# Swapping nanobody side chains against a bacterial RNase P protein

The surface this nanobody covered was a patch of beta strands with helices at its edges, where hydrophobic and aromatic side chains lay among lysines and arginines. It belonged to the ribonuclease P protein component of a Bacillota bacterium. All structures and outcomes below were computed, and none was measured in an experiment.

Target sequence: MKREQRLTRREDFRRVYRNGSIKFGRYLVVHLLPVTDGSTKVGISVSKKVGNAVVRNRVKRRLREIVRLNWEQLPERHYVVFGAKAKSRYASHQQLQADFHQLLKV

Starting nanobody (VHH, 117 residues): QVQLQESGGGLVQPGGSLRLSCAASGFTFSDYAMRWYRQAPGEEREFVAFILGDDDYINYADSVKGRFTISRDNGKNTLYLQMNSLKPEDTAVYFCVAQGSGETPSWGQGTQVTVSS

In silico complex, binder last:
Amino acid sequence: MKREQRLTRREDFRRVYRNGSIKFGRYLVVHLLPVTDGSTKVGISVSKKVGNAVVRNRVKRRLREIVRLNWEQLPERHYVVFGAKAKSRYASHQQLQADFHQLLKV
Amino acid sequence: QVQLQESGGGLVQPGGSLRLSCAASGFTFSDYAMRWYRQAPGEEREFVAFILGDDDYINYADSVKGRFTISRDNGKNTLYLQMNSLKPEDTAVYFCVAQGSGETPSWGQGTQVTVSS
């Protein structure tokens, strides 16, 4: 993901958790918050239940790649936070990608 | 229909503890994300804690990390917030919030927590 596409501010994550809608998948959860004066940005949060730092960083890297390759499927003018659930440490790339697509269906 | 009832609030001295409960009905509790929010007088509602289903994913506001613990008992359809090392700035009305996939959040009526010396 490009730097401008990343949700990085702690307060913006709080806005998304506070006010966003939520959709549940098998491996992922997505939080969606419409924004009126910004472009779409993506944050990724990986639960500590996923594993140690090595495992969590691997899952985070896989999610970043899926988001990068499928950016046009994201809603316009949203702050989007993906949460990786414990089961995601066992998910193949294809399983994560299928979950991503299912979560973003209208 | 989502119904949420908070309890366990009260008056406590700084450093004390309280345990909040939220009894839930009218939905499949284990399928819902659960949250605690709080609102101090004259302030906006503030996120406190989030728990997904069977404890797979938990997040806290930075201001409460290490002091508060969110948990849920899906067999009793009840959400909990254990609050330790309470501070005056924790004084607020605490709300239980439930959200299903693709749904708008449902809010409880709140329970008052007052921390004063």

On the target, the strands supplied I22, F24, V29 and H31, the helices R14, Y17, R18 and K49, and the loops G20 and K85. Numbering is sequential along each chain and follows no antibody scheme. Each mutant was made from the running best and compared with it.

## Mutant 1: S101R

With S101R applied in CDR3, contact with the target was predicted to weaken. Neither the starting design nor this mutant could be placed reliably on the target, so no contacts explained the result. The starting design remained the running best.

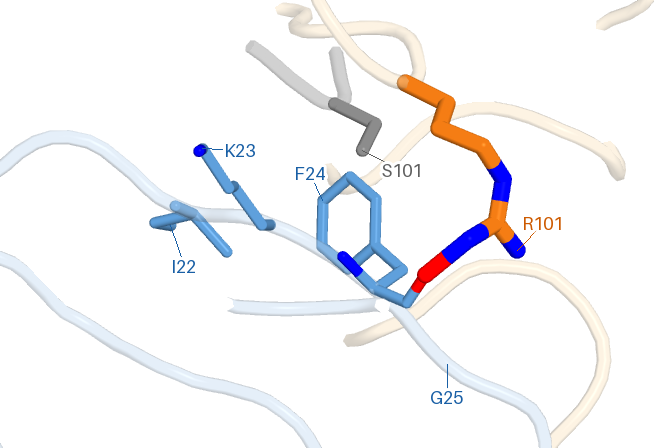
S101R near target I22, K23 and F24, with the old side chain gray, the new one orange and target residues blue. Dashes in these pictures mark polar contacts in a single prediction; the text follows the consensus of the predictions, so the two can differ.

## Mutant 2: G53D + N59Y

G53D + N59Y, both in CDR2, was likely an improvement. The binder now took up a well-defined position, with its Y59 against target Y17, while binder D53 made no consistent contact. Pairing two aromatic rings was a plausible source of the gain, although this mutant could not separate the swaps. Both were carried forward.

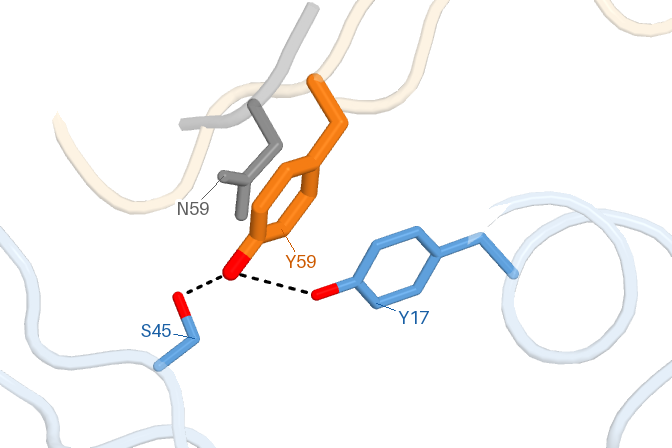
N59Y with target Y17 and S45.

## Mutant 3: D56H

Given D56H in CDR2, the binder would likely bind the target no differently. The aspartate had hydrogen-bonded to target S47 and rested against K49, whereas histidine lay against target K49 and A86. The hydrogen bond seemed dispensable, or the new packing made up for it. The swap was not kept.

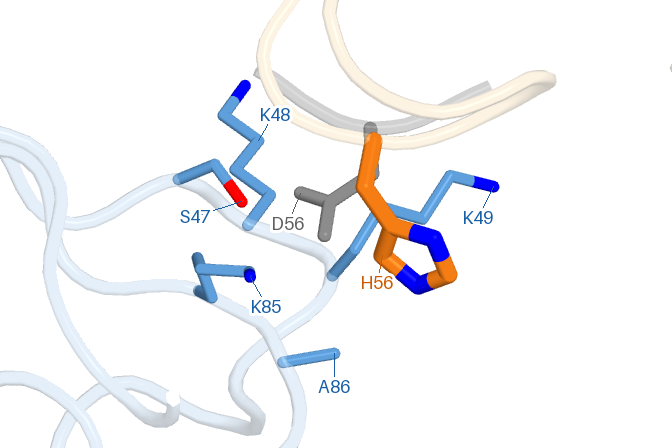
D56H with target S47, K49 and A86.

## Mutant 4: Y57F

Relative to the running best, Y57F in CDR2 left the predicted association about the same. Tyrosine had packed against target V29 and G83 and hydrogen-bonded to H31. Phenylalanine touched target S47 and G83, and binder A33 lost contact with target F24. The hydroxyl apparently mattered little while the ring remained. Y57 stayed.

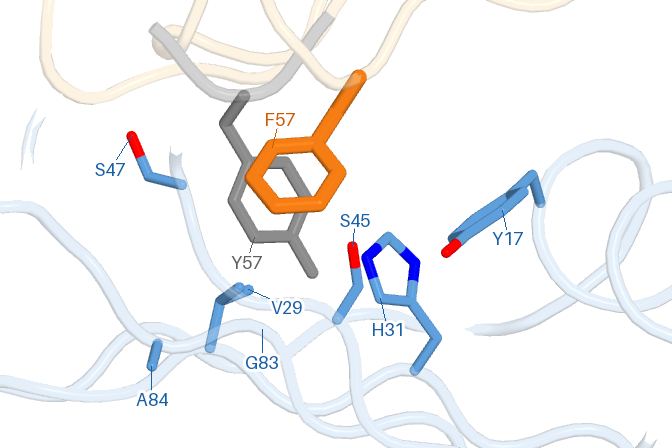
Y57F with target V29, H31, S47 and G83.

## Mutant 5: S101Y

When S101Y was applied, contact with the target was expected to weaken. In the running best, this CDR3 serine sat against target K23 and F24 and hydrogen-bonded to the F24 backbone. With tyrosine, the binder had no dependable placement. Since arginine had also fared worse, the position may have had little room for bulk. Serine was retained.

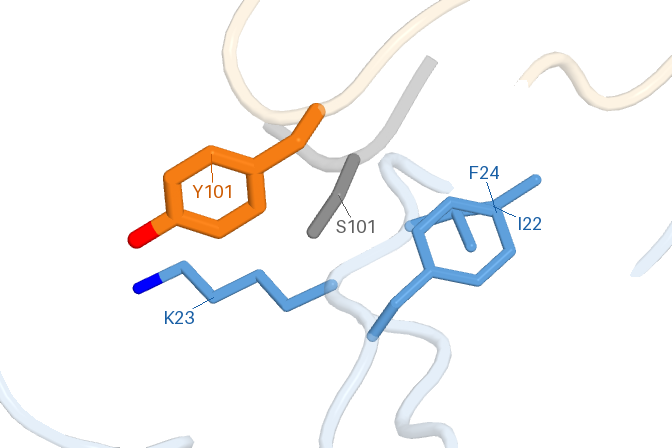
S101Y with target I22, K23 and F24.

## Mutant 6: D56K

D56K was likely a setback. The aspartate had touched target S47 and K49, but the lysine mutant's position on the target was uncertain. Histidine, which is mostly neutral, had been tolerated, so a positive charge beside target K49 was a likelier culprit than loss of the acid. The swap was dropped.

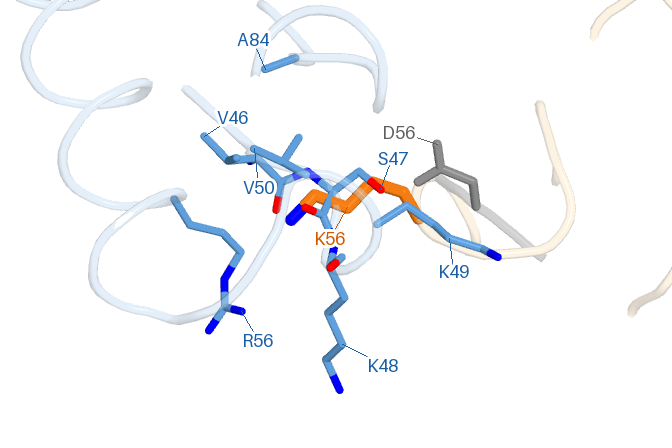
D56K, laid onto the earlier design's pose, with target S47, K48, K49 and R56.

## Mutant 7: Q99E

If given Q99E in CDR3, the binder would likely bind the target better. Glutamine had simply rested against target I22, and glutamate kept that packing while adding a hydrogen bond to the I22 backbone. A carboxylate is a good acceptor for a backbone NH, which may have outweighed two losses: binder L52 left target V29, and binder D56 gave up its bond to target S47. E99 joined the running best.

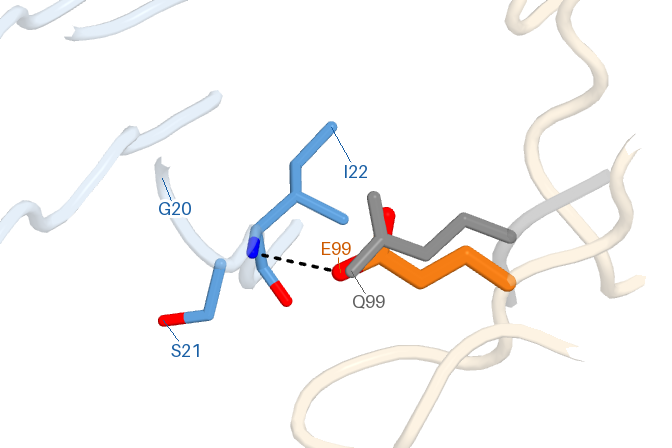
Q99E with target G20, S21 and I22.

## Mutant 8: E99Y + G100V

Relative to the running best, E99Y + G100V greatly weakened the predicted association, and no reliable binding arrangement emerged. The pair removed the carboxylate bonded to target I22 and put a branched side chain where binder G100 had only grazed target I22 and F24. Either the lost bond or a crowded, stiffer CDR3 could have been responsible. Neither swap was kept.

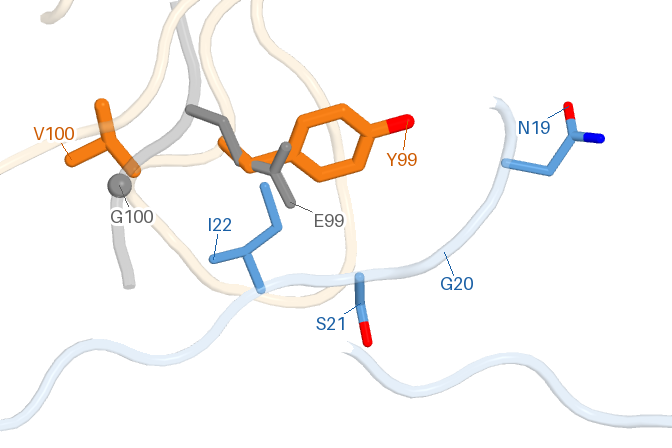
E99Y + G100V with target G20, S21 and I22.

## Mutant 9: D56G + G102P

With D56G + G102P applied, contact with the target was predicted to weaken sharply. Binder D56 had touched target A86 and bonded to its backbone, while binder G102 had shared a main-chain hydrogen bond with target I22. The mutant could not be positioned with confidence. Proline lacks a backbone NH and restricts loop shape, making it a reasonable suspect, but its effect was not isolated. Both swaps were discarded.

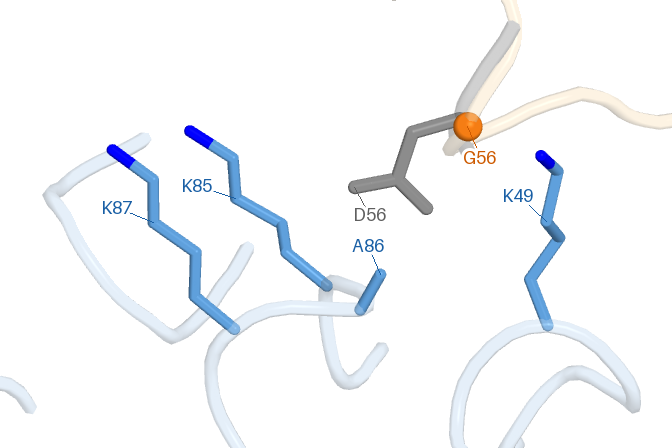
D56G, laid onto the earlier design's pose, with target K49, K85 and A86.

## Mutant 10: R35N

R35N in CDR1 was likely a wash. Arginine had reached the backbone of target Y17, whereas the shorter asparagine found no lasting partner. Binder F50 also lost its packing against target I22, and binder E99 its hydrogen bond there. The contacts did not explain why these losses cost so little. R35 stayed.

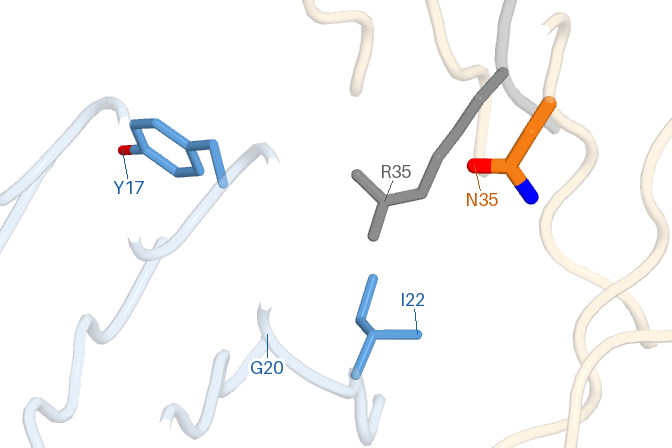
R35N with target Y17, G20 and I22.

## Mutant 11: A33M + R35N

Given A33M + R35N in CDR1, the binder would likely bind about as well as before. Alanine had touched target F24, methionine met target I22, and binder N35 again lacked a steady partner. Binder F50 shifted from target I22 to Y17, and binder D56 regained its bond to target S47. Meanwhile, binder L52 left target K85 and binder E99 lost its backbone bond. Gains and losses may have cancelled, and the pair was not kept.

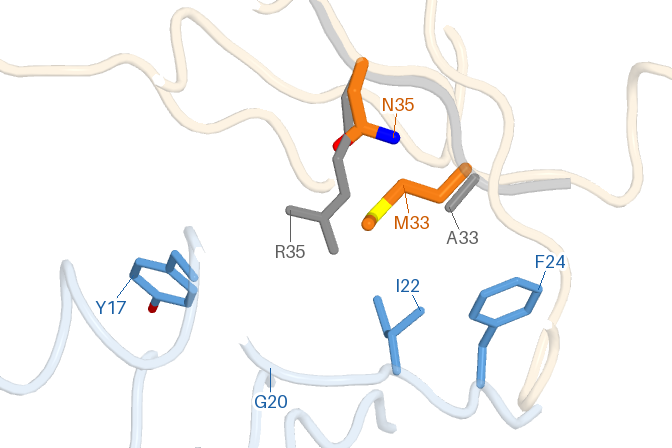
A33M + R35N with target Y17, I22 and F24.

## Mutant 12: D31M + L52V

Relative to the running best, D31M + L52V greatly strengthened the predicted association. Binder position 31, in CDR1, only brushed target F24 before and after. In CDR2, leucine had lain against target F24 and K85, while valine sat against F24 and V29.

The surrounding interface shifted too. Binder A33 and R35 gained packing against target I22, and R35 bonded to the backbone of target G20. In CDR3, S101 let go of target F24, and G102 lost its main-chain bond to target I22. The smaller valine may have let the binder settle more closely onto the hydrophobic strands, though removing the charge at binder position 31 could also have contributed. Both swaps were carried forward.

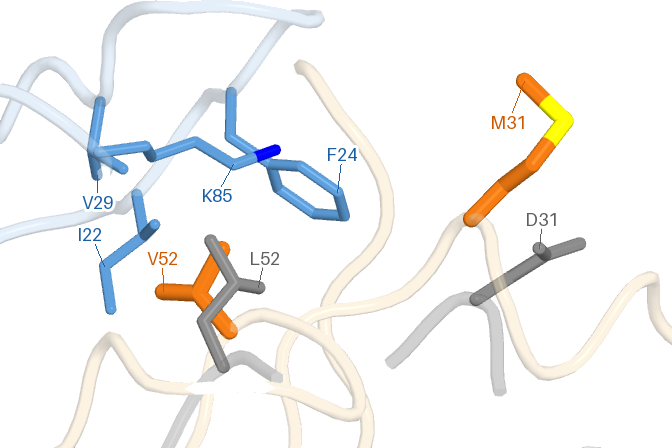
D31M + L52V with target I22, F24, V29 and K85.

## Mutant 13: Y59N

When Y59N was applied, contact with the target was expected to weaken. The restored asparagine still touched target Y17, but binder R35 and F50 lost their packing against target I22, as did binder Y57 against target H31. New contacts, including a salt bridge from binder D62 to target R10, apparently did not compensate. This reversal isolated position 59 and suggested that its ring helped seat the neighbouring residues. Y59 stayed.

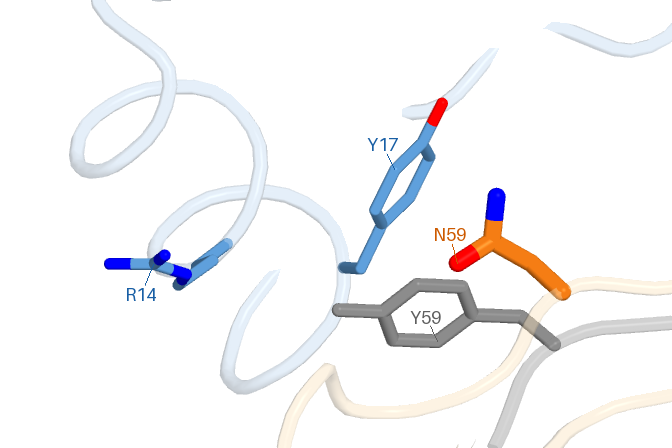
Y59N with target R14 and Y17.

## Mutant 14: Y57I

Y57I was likely a major setback. Tyrosine had covered target V29, H31 and G83 and hydrogen-bonded to H31, whereas isoleucine reached V29 and K85. Binder R35 and F50 again came off target I22, although new hydrogen bonds formed elsewhere. Since phenylalanine had been tolerated earlier, this site probably needed a flat aromatic ring more than hydrophobicity alone. The swap was dropped.

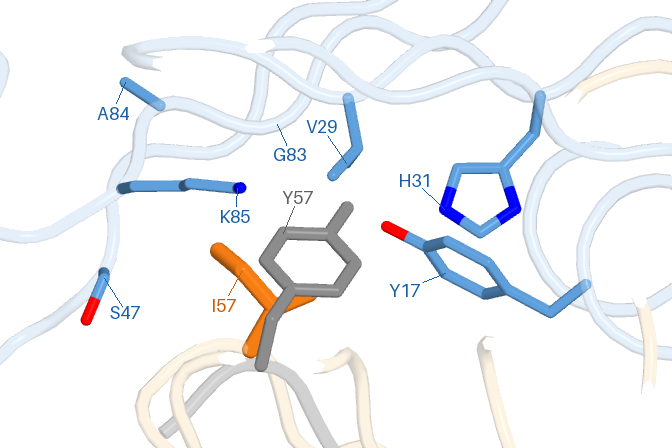
Y57I with target V29, H31, G83 and K85.

## Mutant 15: Y32F + E99L

If given Y32F + E99L, the binder would likely bind the target worse. Either ring at CDR1 position 32 merely skimmed target F24. Glutamate had touched target S21 and bonded to the I22 backbone, while leucine could only lean against I22. Binder R35 also lost its packing there. The missing hydrogen bond was the likelier cause, in line with Q99E, but Y32F was not tested alone. Neither was kept.

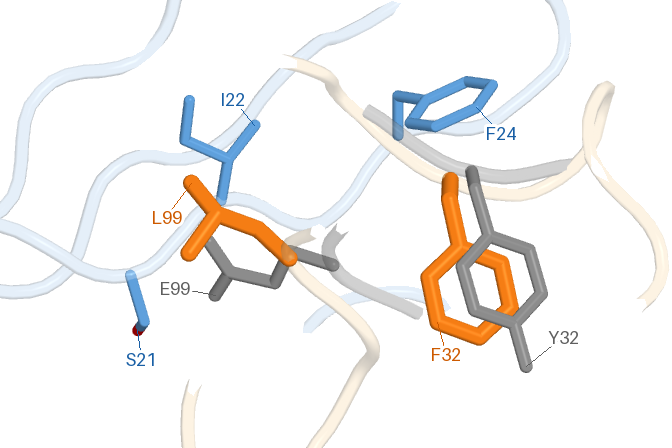
Y32F + E99L with target S21, I22 and F24.

## Mutant 16: V52F

Relative to the running best, V52F severely weakened the modelled association. Phenylalanine kept valine's contacts with target F24 and V29 and added K85. However, packing was lost between binder R35, F50 and E99 and target I22, Y17 and S21, respectively, and binder K65 came near the like-charged target R14. Although binder S101 regained target F24, the large ring probably pushed the binder into a poorer fit. V52 stayed.

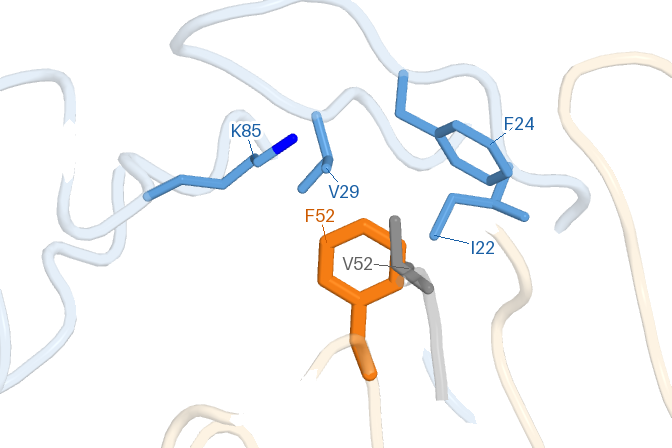
V52F with target F24, V29 and K85.

## Mutant 17: D56M

With D56M applied, contact with the target was predicted to persist largely unchanged. By now the aspartate made only glancing contact with target K49 and A86, and methionine rested against K49. Like the histidine result, this suggested a peripheral position that accepted uncharged side chains. The swap was not carried forward.

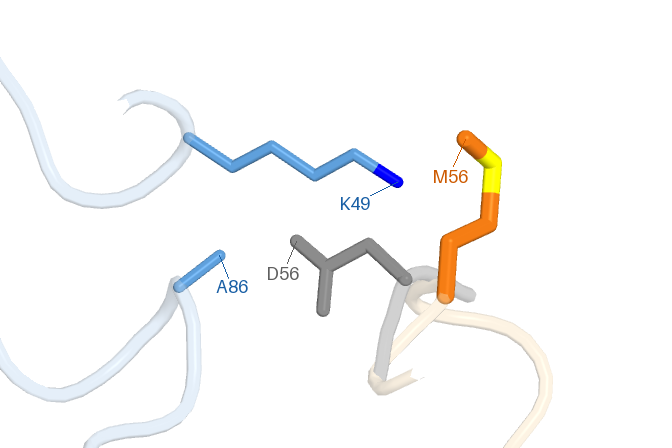
D56M with target K49 and A86.

## Mutant 18: Y59F + G102T

Y59F + G102T was likely a wash. Phenylalanine lay against target Y17 as tyrosine had, consistent with the ring mattering more than its hydroxyl. Binder G102 had hardly touched target K23, and threonine made no stable contact. The running best was unchanged.

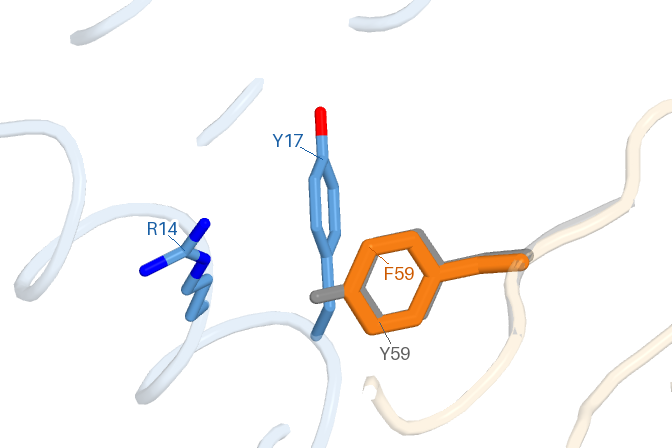
Y59F with target R14 and Y17.

## The overall best design

The best design was mutant 12, which carried D31M + L52V + G53D + N59Y + Q99E. It was predicted to bind far better than the start, with a confidently modelled interface.

Final sequence: QVQLQESGGGLVQPGGSLRLSCAASGFTFSMYAMRWYRQAPGEEREFVAFIVDDDDYIYYADSVKGRFTISRDNGKNTLYLQMNSLKPEDTAVYFCVAEGSGETPSWGQGTQVTVSS

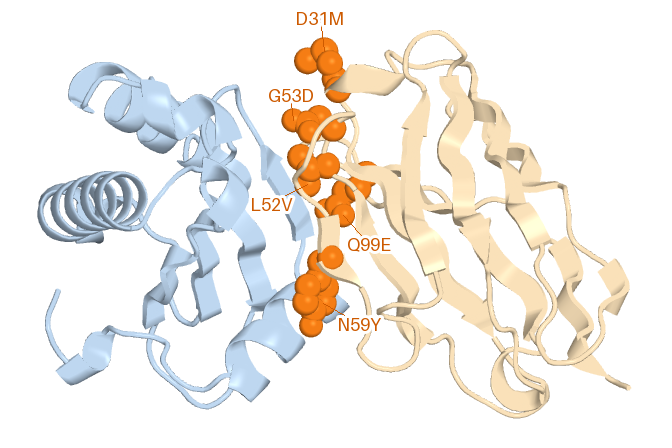
The whole final complex, with the target pale blue, the binder pale orange and side chains that differ from the start as orange spheres.

## What this target wants from a binder

The predictions favored a CDR2 shaped to the target's hydrophobic and aromatic patch. That meant an aromatic ring at binder position 57 over target V29, H31 and G83, another at binder position 59 against target Y17, and a compact valine at binder position 52 on target F24 and V29. Binder A33, R35 and F50 gathered around target I22, although swaps at 33 and 35 were tolerated in an earlier design.

Among polar contacts, the best supported was glutamate at binder position 99, bonded to the backbone of target I22. The final model also paired binder D53 with target K85 and framework D62 with target R14 in salt bridges, while framework Y37 and F47 engaged target R18. None of those was tested by a single swap.

The predictions disfavored bulk at binder positions 52 and 101, loss of the ring at 57 or 59, and lysine at the otherwise fairly tolerant position 56. They also went against the pairs that replaced binder E99 with a hydrophobic residue or put proline at 102, though the partner swaps may have shared the blame.